# A nanobody against the proteinase inhibitor SMPI

Target, proteinase inhibitor I36 SMPI from Streptomycetaceae: MRRRIVCALALTTSLLSAMASPGAFAGEATAASCVPGQVCFWAAPGFTGTPAATFELATTNANECVSLPDGVDALSFANRMDRYVTMYQSRECATEGDFSTYPGQGVFVPKVPYVVRAFQIWEKP

Starting nanobody (VHH): DVQLVESGGGLVHPGGSLRLSCAASGRTFIIEVMGWFRQAPGKDREFVAAIFREVPLSYYADSVQGRFTISRDNDKNSVYLQMNSLKPEDTAVYYCAASGLPVLSNRAERYDYWGRGTQVTVSS

Modelled complex:
Amino acid sequence: MRRRIVCALALTTSLLSAMASPGAFAGEATAASCVPGQVCFWAAPGFTGTPAATFELATTNANECVSLPDGVDALSFANRMDRYVTMYQSRECATEGDFSTYPGQGVFVPKVPYVVRAFQIWEKP
Amino acid sequence: DVQLVESGGGLVHPGGSLRLSCAASGRTFIIEVMGWFRQAPGKDREFVAAIFREVPLSYYADSVQGRFTISRDNDKNSVYLQMNSLKPEDTAVYYCAASGLPVLSNRAERYDYWGRGTQVTVSS
């Protein structure tokens, strides 16, 4: 019975650095094509493909109805503007159709509760 | 949980005014939106007005825009509906509603908490 520890030293070299820097959470990553300062609309649920319409904060008038382009019926959207946004079922922003107002700064809706055909952003409060 | 109690309903002549109140109690810290719906006999419940708790944004049905004003008192966990220039078609049971989500919607199913309602009657 002699050298009982030699093999033990060889076993302590197994320290691999884990890839401990996790990336973004999957939810936000699926809408990565919509960048800060934009509101983006997809014709399919789940942010599928490229947005069917995209609007920039710098060129979108607050407090005005903005119709989505003809033939665009949105089933998912992302609001990356720092503005509250009202999403309308009516292409004319009429309140007889469904509407809901969402906060700004990274609201992602992968399945709209109704088809979105227009929106309006609001001034910062 | 959250309880909502309406008050201020009644009978009024056309062109008159009423002020409805809704007080929230219980776990009121979870409330993000409060508002009003109404239901006339033989009609579906419809959105009237709602307001966010944390920002001064309020929304109105087209039928009441310019005549009704929603306001809030967060210290009392209350919202108010000032109803001016009342018309016979405003006759309904008015319901207070609240949501724990920071989304203001005209869809009744987005609201988790409801009062029992208060009757408003506008008639000669």
């Amino acid at each position: 019975m002699r050298r009982r520890i030699v093999c033990a030293l060889a076993l302590t070299t197994s320290l691999l650095s884990a890839m401990a820097s996790p990336g973004a959470f999957a939810g936000e990553a699926t809408a990565a094509s919509c960048v800060p300062g934009q509101v983006c609309f997809w014709a399919a649920p789940g942010f599928t493909g490229t947005p069917a319409a995209t609007f920039e904060l710098a060129t979108t008038n607050a407090n005005e109805c903005v119709s989505l382009p003809d033939g665009v019926d949105a089933l998912s959207f992302a609001n990356r503007m720092d503005r509250y946004v009202t999403m309308y079922q009516s292409r004319e922003c009429a309140t007889e159709g469904d509407f809901s107002t969402y906060p700004g700064q990274g609201v992602f809706v992968p399945k709209v509760p109704y088809v979105v055909r227009a929106f309006q952003i609001w001034e910062k409060p | 949980d959250v309880q909502l109690v309406e008050s201020g309903g009644g009978l009024v002549h056309p062109g008159g005014s009423l002020r409805l109140s809704c007080a929230a109690s219980g776990r009121t810290f979870i409330i993000e939106v409060m508002g009003w719906f109404r239901q006339a006999p033989g009609k579906d419940r419809e959105f009237v007005a709602a307001i966010f708790r944390e920002v001064p944004l309020s929304y109105y049905a087209d039928s009441v825009q310019g005549r009704f004003t929603i306001s809030r008192d967060n210290d009392k966990n209350s919202v108010y509906l000032q109803m001016n220039s009342l018309k016979p078609e405003d006759t309904a049971v008015y319901y207070c509603a609240a949501s724990g989500l920071p989304v203001l919607s005209n869809r009744a199913e987005r609201y988790d908490y409801w009062g029992r309602g208060t009757q408003v009657t506008v008639s000669s």

The site centred on a target strand, Phe99 to Tyr102, flanked by Tyr84, Thr95, Asp98, Tyr114, Trp122 and Pro125. The binder's CDR3 ran along this strand, while CDR2 covered the area around Tyr84. Numbering is sequential along each chain rather than by an antibody scheme. All complexes were modelled, and all binding outcomes were predicted rather than measured.

## CDR3 along the target strand

The N106W variant seemed, by prediction, to bind much less strongly than the starting design. Binder Asn106 had hydrogen-bonded to the backbone of target Gly97 and Phe99 and rested against Asp98 and Phe99. With tryptophan, no reliable complex emerged. An indole probably could not replace a small amide fitted against the backbone.

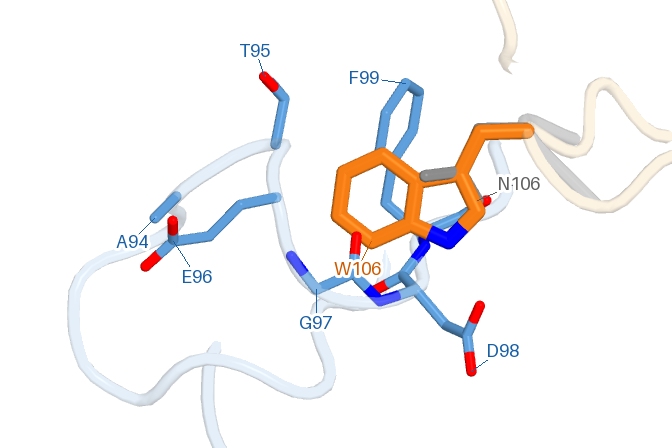
N106W laid onto the earlier pose near target Gly97, Asp98 and Phe99, with the old side chain gray, the new one orange and target residues blue. Throughout, dashed lines are the polar contacts of just the one model drawn; the discussion ignores those that don't recur across predictions.

L104W was also predicted to leave the starting sequence, still the working design, by far the better binder. Binder Leu104 had paired its backbone with target Thr101, whereas the variant had no dependable pose. Tryptophan has the same backbone groups, so its bulk may have obstructed the pairing.

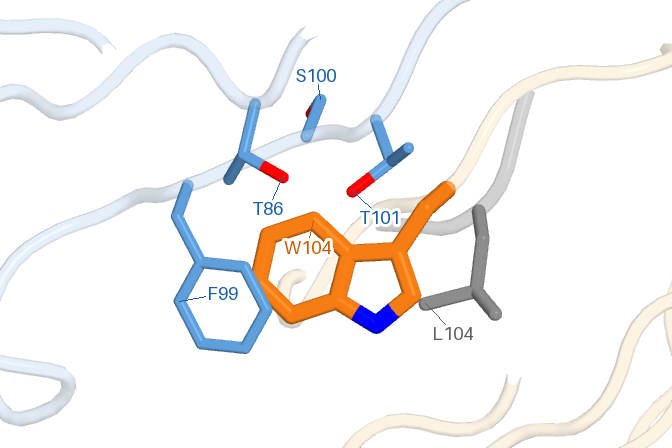
L104W laid onto the earlier pose near target Phe99, Ser100 and Thr101.

With L104N/R110T, the modelled binder bound much less avidly. Binder Asn104 hydrogen-bonded to target Asp98 instead of pairing with Thr101, and Thr110 lost the arginine's faint contacts with Ser100, Tyr102 and Pro113. The lost pairing was a plausible cause, although the substitutions were not separated.

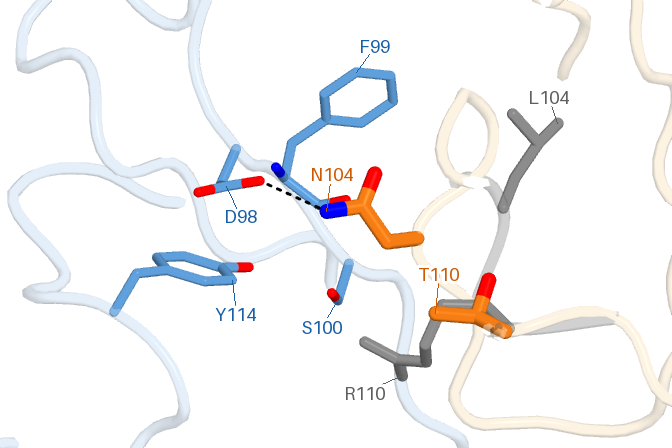
L104N/R110T near target Asp98, Phe99, Ser100 and Tyr114, with the old binder laid onto the new pose.

With S105G, predicted binding came out weaker. Binder Ser105 had packed against target Ser100 and hydrogen-bonded to it, while glycine only grazed Phe99 and Ser100. Binder Arg110 picked up a bond to Ser100, but Asp62 stopped packing against target Thr95. The serine hydroxyl apparently helped seat the loop.

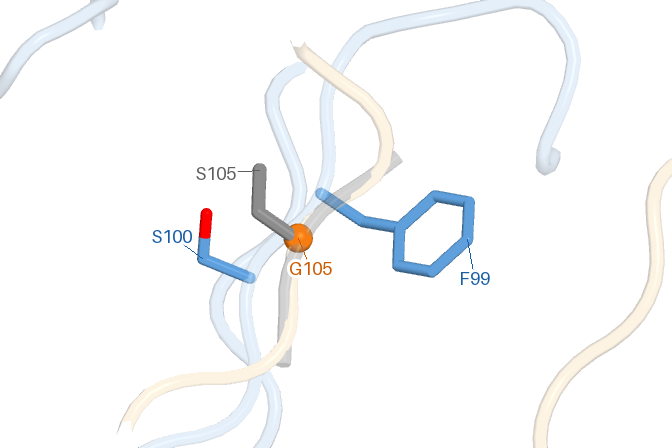
S105G beside target Phe99 and Ser100.

## The Tyr84 patch and neighbouring CDR3

Once F52L was in the sequence, computed affinity was lower. Binder Phe52 had spanned target Tyr84 and Thr101, but leucine reached only Tyr84. New packing of binder Leu57 on Thr101 and Tyr59 on Thr86 did not compensate, suggesting that the broad ring covered this patch better.

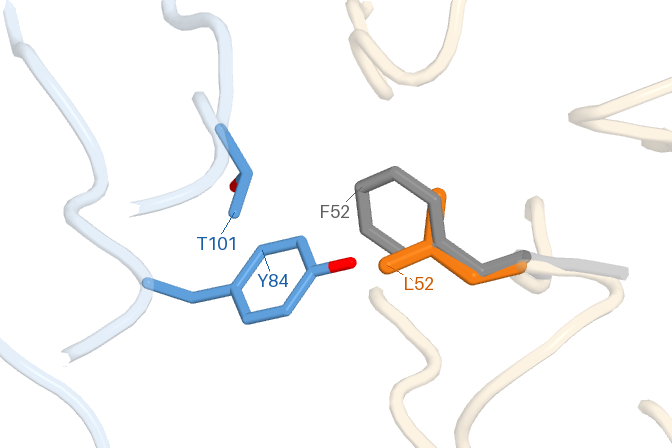
F52L beside target Tyr84 and Thr101.

Incorporating S105L sharply reduced predicted affinity. The serine's bond to target Ser100 was no longer possible, and the binder could not be placed with confidence. A branched hydrocarbon probably suited this close polar contact poorly.

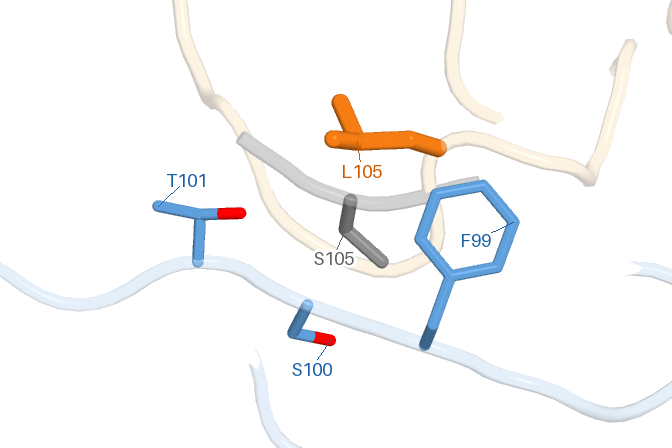
S105L near target Phe99, Ser100 and Thr101.

The G100R/P102N variant appeared in the models to bind more strongly, and it became the working design. Binder position 100 made no stable contact as either glycine or arginine. Asn102 brushed target Thr101 and Pro103, as proline had, and also Tyr84. These light contacts did not explain the gain, though replacing glycine and proline may have altered the loop's preferred shape.

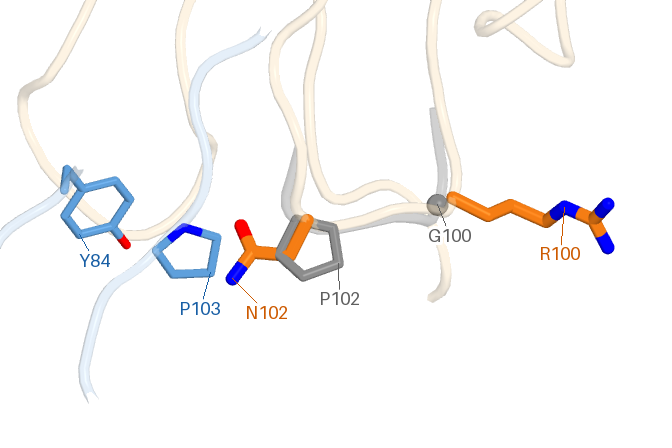
G100R/P102N with target Tyr84 and Pro103.

Adding V55R/S105Q left the working design far ahead in predicted binding. Binder Arg55 kept the valine's packing on target Tyr84 and Pro125 and added a hydrogen bond to the Glu123 backbone. Gln105 retained the serine's contacts with Ser100, while binder Leu57 and Tyr59 gained packing on Trp122 and Thr86, respectively. The contacts did not account for the loss, and neither substitution could be singled out.

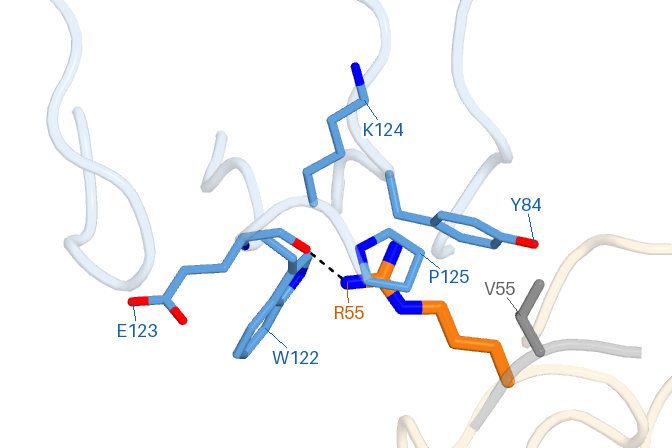
V55R near target Tyr84, Trp122, Glu123 and Pro125.

With V103L/N106Y, the binder was expected to bind much less avidly. Binder Val103 had rested on target Tyr102, and Asn106 had gripped the Gly97 and Phe99 backbone, but the variant found no convincing pose. Losing the amide was a likely contributor, while the role of Leu103 remained unclear.

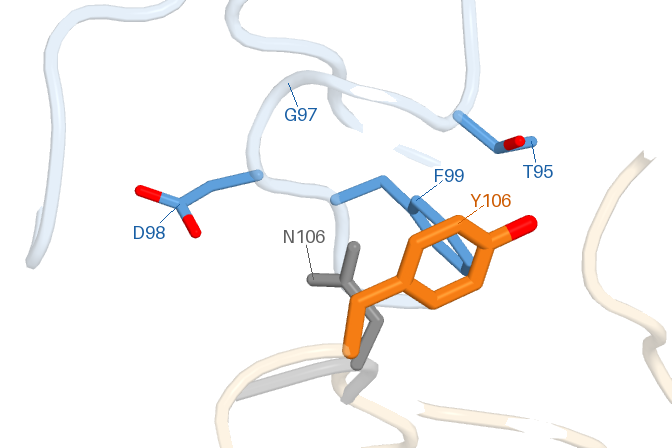
N106Y laid onto the earlier pose near target Gly97, Asp98 and Phe99.

## CDR3 between the Asp98 loop and Pro113

With R110A/D112Q, predicted binding came out stronger, and both substitutions were carried forward. Alanine gave up binder Arg110's packing on target Pro113, and position 112 had no lasting contact before or after. Elsewhere, binder Tyr59 gained a hydrogen bond to Thr101, and Ser105 gained one to the Phe99 backbone. The pair may have acted indirectly, letting the binder settle against the strand.

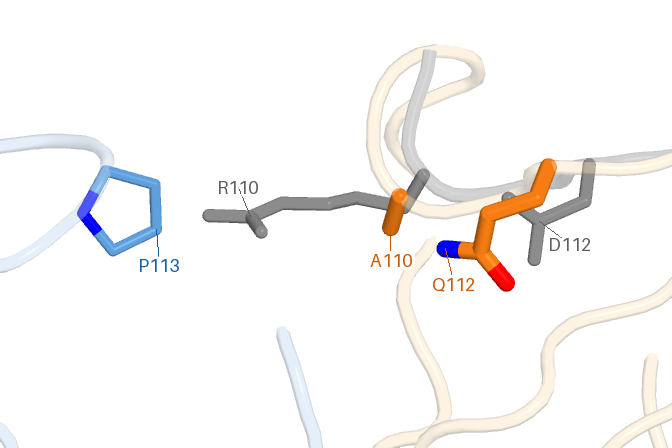
R110A/D112Q with target Pro113.

Once N106Y alone was introduced, computed affinity was far lower. The binder adopted a different pose, with Tyr106 pairing its backbone with target Gly106 and packing on Gly106 and Phe108. Its former bonds to Gly97 and Phe99 were gone, supporting the idea that asparagine anchored the original arrangement.

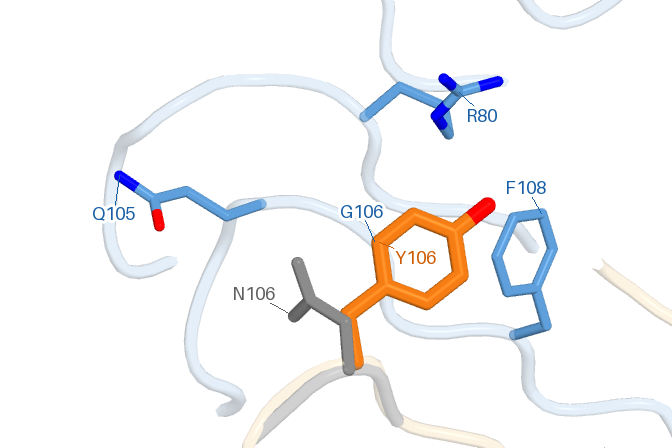
N106Y near target Gly106 and Phe108, with the old binder laid onto the new pose.

Incorporating Y111W left predicted affinity about the same, and it was not retained. Neither aromatic residue held a steady contact with the target. Binder Asp62 gained a bond to the target Thr95 backbone, while Tyr59 lost its packing on Phe99 and Ser105 lost its bond to that residue's backbone.

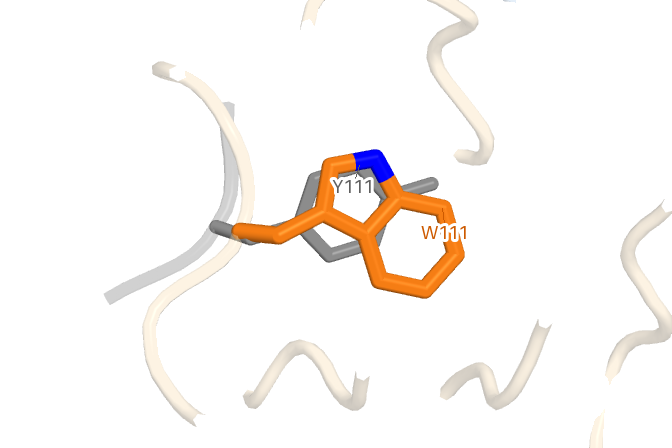
Y111W, with no target residue close enough to be drawn.

The R107L variant seemed to bind much less strongly in the models. Binder Arg107 had packed on target Asp98 and Tyr114 and formed a salt bridge with Asp98. Leucine kept the packing and added Pro113, and binder Asn102 gained a bond to Tyr84, but the salt bridge disappeared. Greasy contact was apparently no replacement for a positive charge beside the carboxylate.

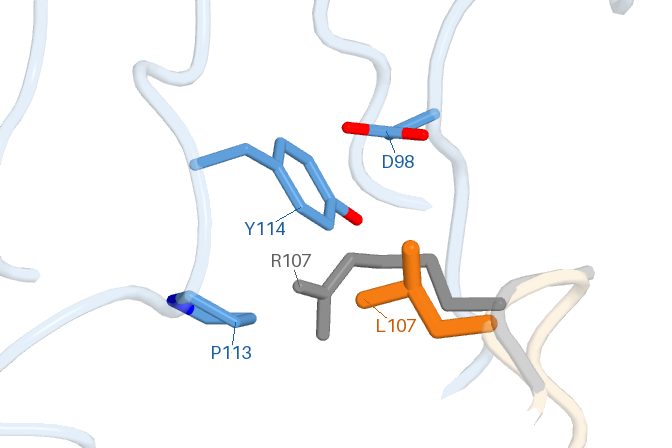
R107L beside target Asp98, Pro113 and Tyr114.

S105Y/N106L was predicted to fall far short of the working design. The pose changed, with binder Tyr105 lying against target Pro103 and Val107, and Leu106 against Gly106 and Phe108, pairing its backbone with Gly106. The serine and asparagine bonds to Gly97, Phe99 and Ser100 were all lost, consistent with a need for small polar side chains here.

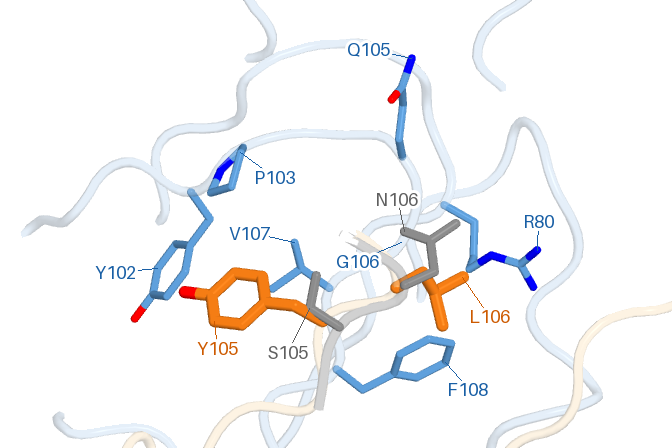
S105Y/N106L near target Pro103, Gly106, Val107 and Phe108, with the old binder laid onto the new pose.

With V103Y/L104W, the modelled binder again bound much less avidly. No trustworthy complex replaced the one in which binder Val103 touched target Tyr102 and Leu104 paired with Thr101. L104W alone had done similar damage earlier, so the tyrosine's effect could not be judged.

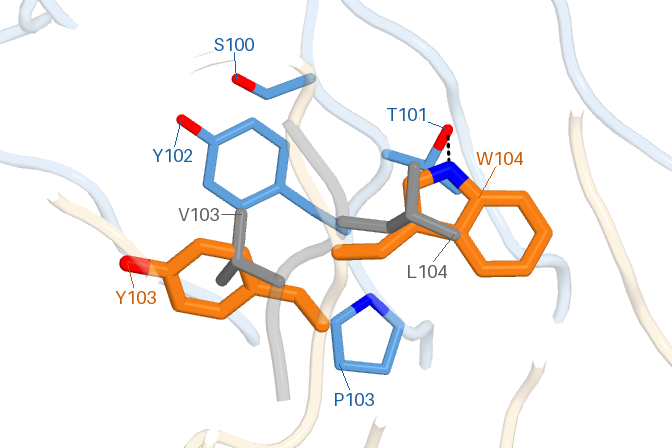
V103Y/L104W near target Ser100, Thr101, Tyr102 and Pro103.

## CDR2 and the Tyr102 contact

With S58W, predicted binding came out stronger, and this variant became the working design. Neither serine nor tryptophan at binder position 58 contacted the target consistently. The adjacent Tyr59, however, gave up its Thr101 contacts and its bond to Trp122, gaining a hydrogen bond to target Tyr88 and packing on Thr95. The tryptophan may have helped by repositioning its neighbour.

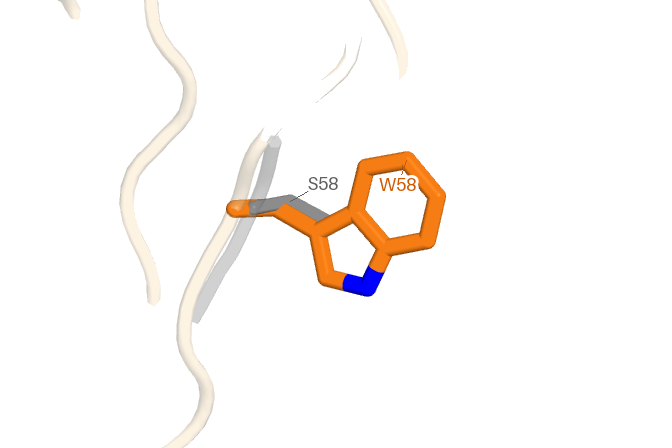
S58W, with no target residue near enough to be drawn.

Once V103F was added, computed affinity was lower. Phenylalanine packed on target Tyr102 as valine had, without finding another partner. Binder Tyr59 lost its packing on Thr95, although the Asp62 backbone gained a bond there. The larger ring may have shifted the fit.

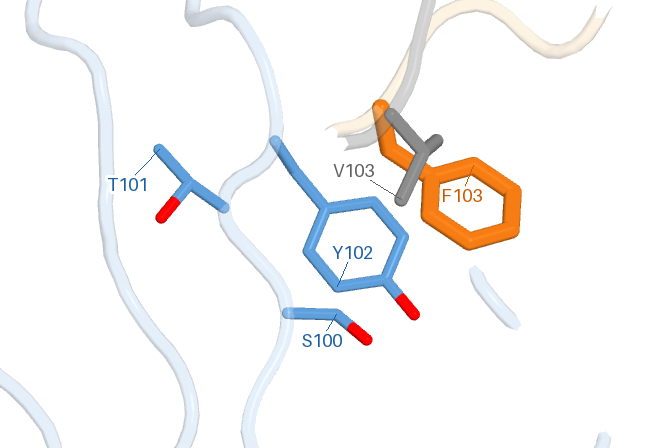
V103F beside target Ser100, Thr101 and Tyr102.

## What the target wants from a binder

The best design carried S58W/G100R/P102N/R110A/D112Q and was predicted to bind far better than the start, with a confidently modelled interface.

Final sequence: DVQLVESGGGLVHPGGSLRLSCAASGRTFIIEVMGWFRQAPGKDREFVAAIFREVPLWYYADSVQGRFTISRDNDKNSVYLQMNSLKPEDTAVYYCAASRLNVLSNRAEAYQYWGRGTQVTVSS

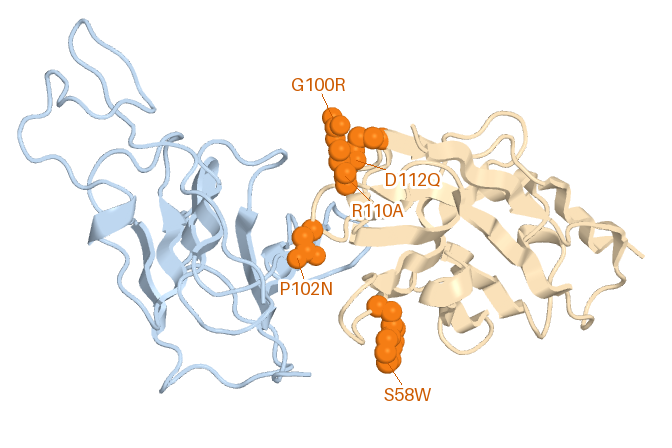
The final complex, with the target pale blue, the binder pale orange and side chains that differ from the start as orange spheres.

The predictions favored preserving the binder's CDR3 core: compact Val103 on target Tyr102, Leu104 paired with Thr101, small polar Ser105 at Ser100, Asn106 against the Gly97 and Phe99 backbone, and positively charged Arg107 at Asp98. They also favored an aromatic ring at binder position 52, bridging Tyr84 and Thr101. Binder Val55, Pro56 and Leu57 completed that hydrophobic patch, while Phe47 and Tyr59 covered target Phe99 and Asp62 held Thr95, though these were not tested individually.

The predictions disfavored bulkier residues at binder positions 103 to 106, removal of the Ser105 hydroxyl and loss of the Arg107 charge. Predicted gains came from positions with little or no direct contact, which suggested keeping the anchoring residues and tuning those around them.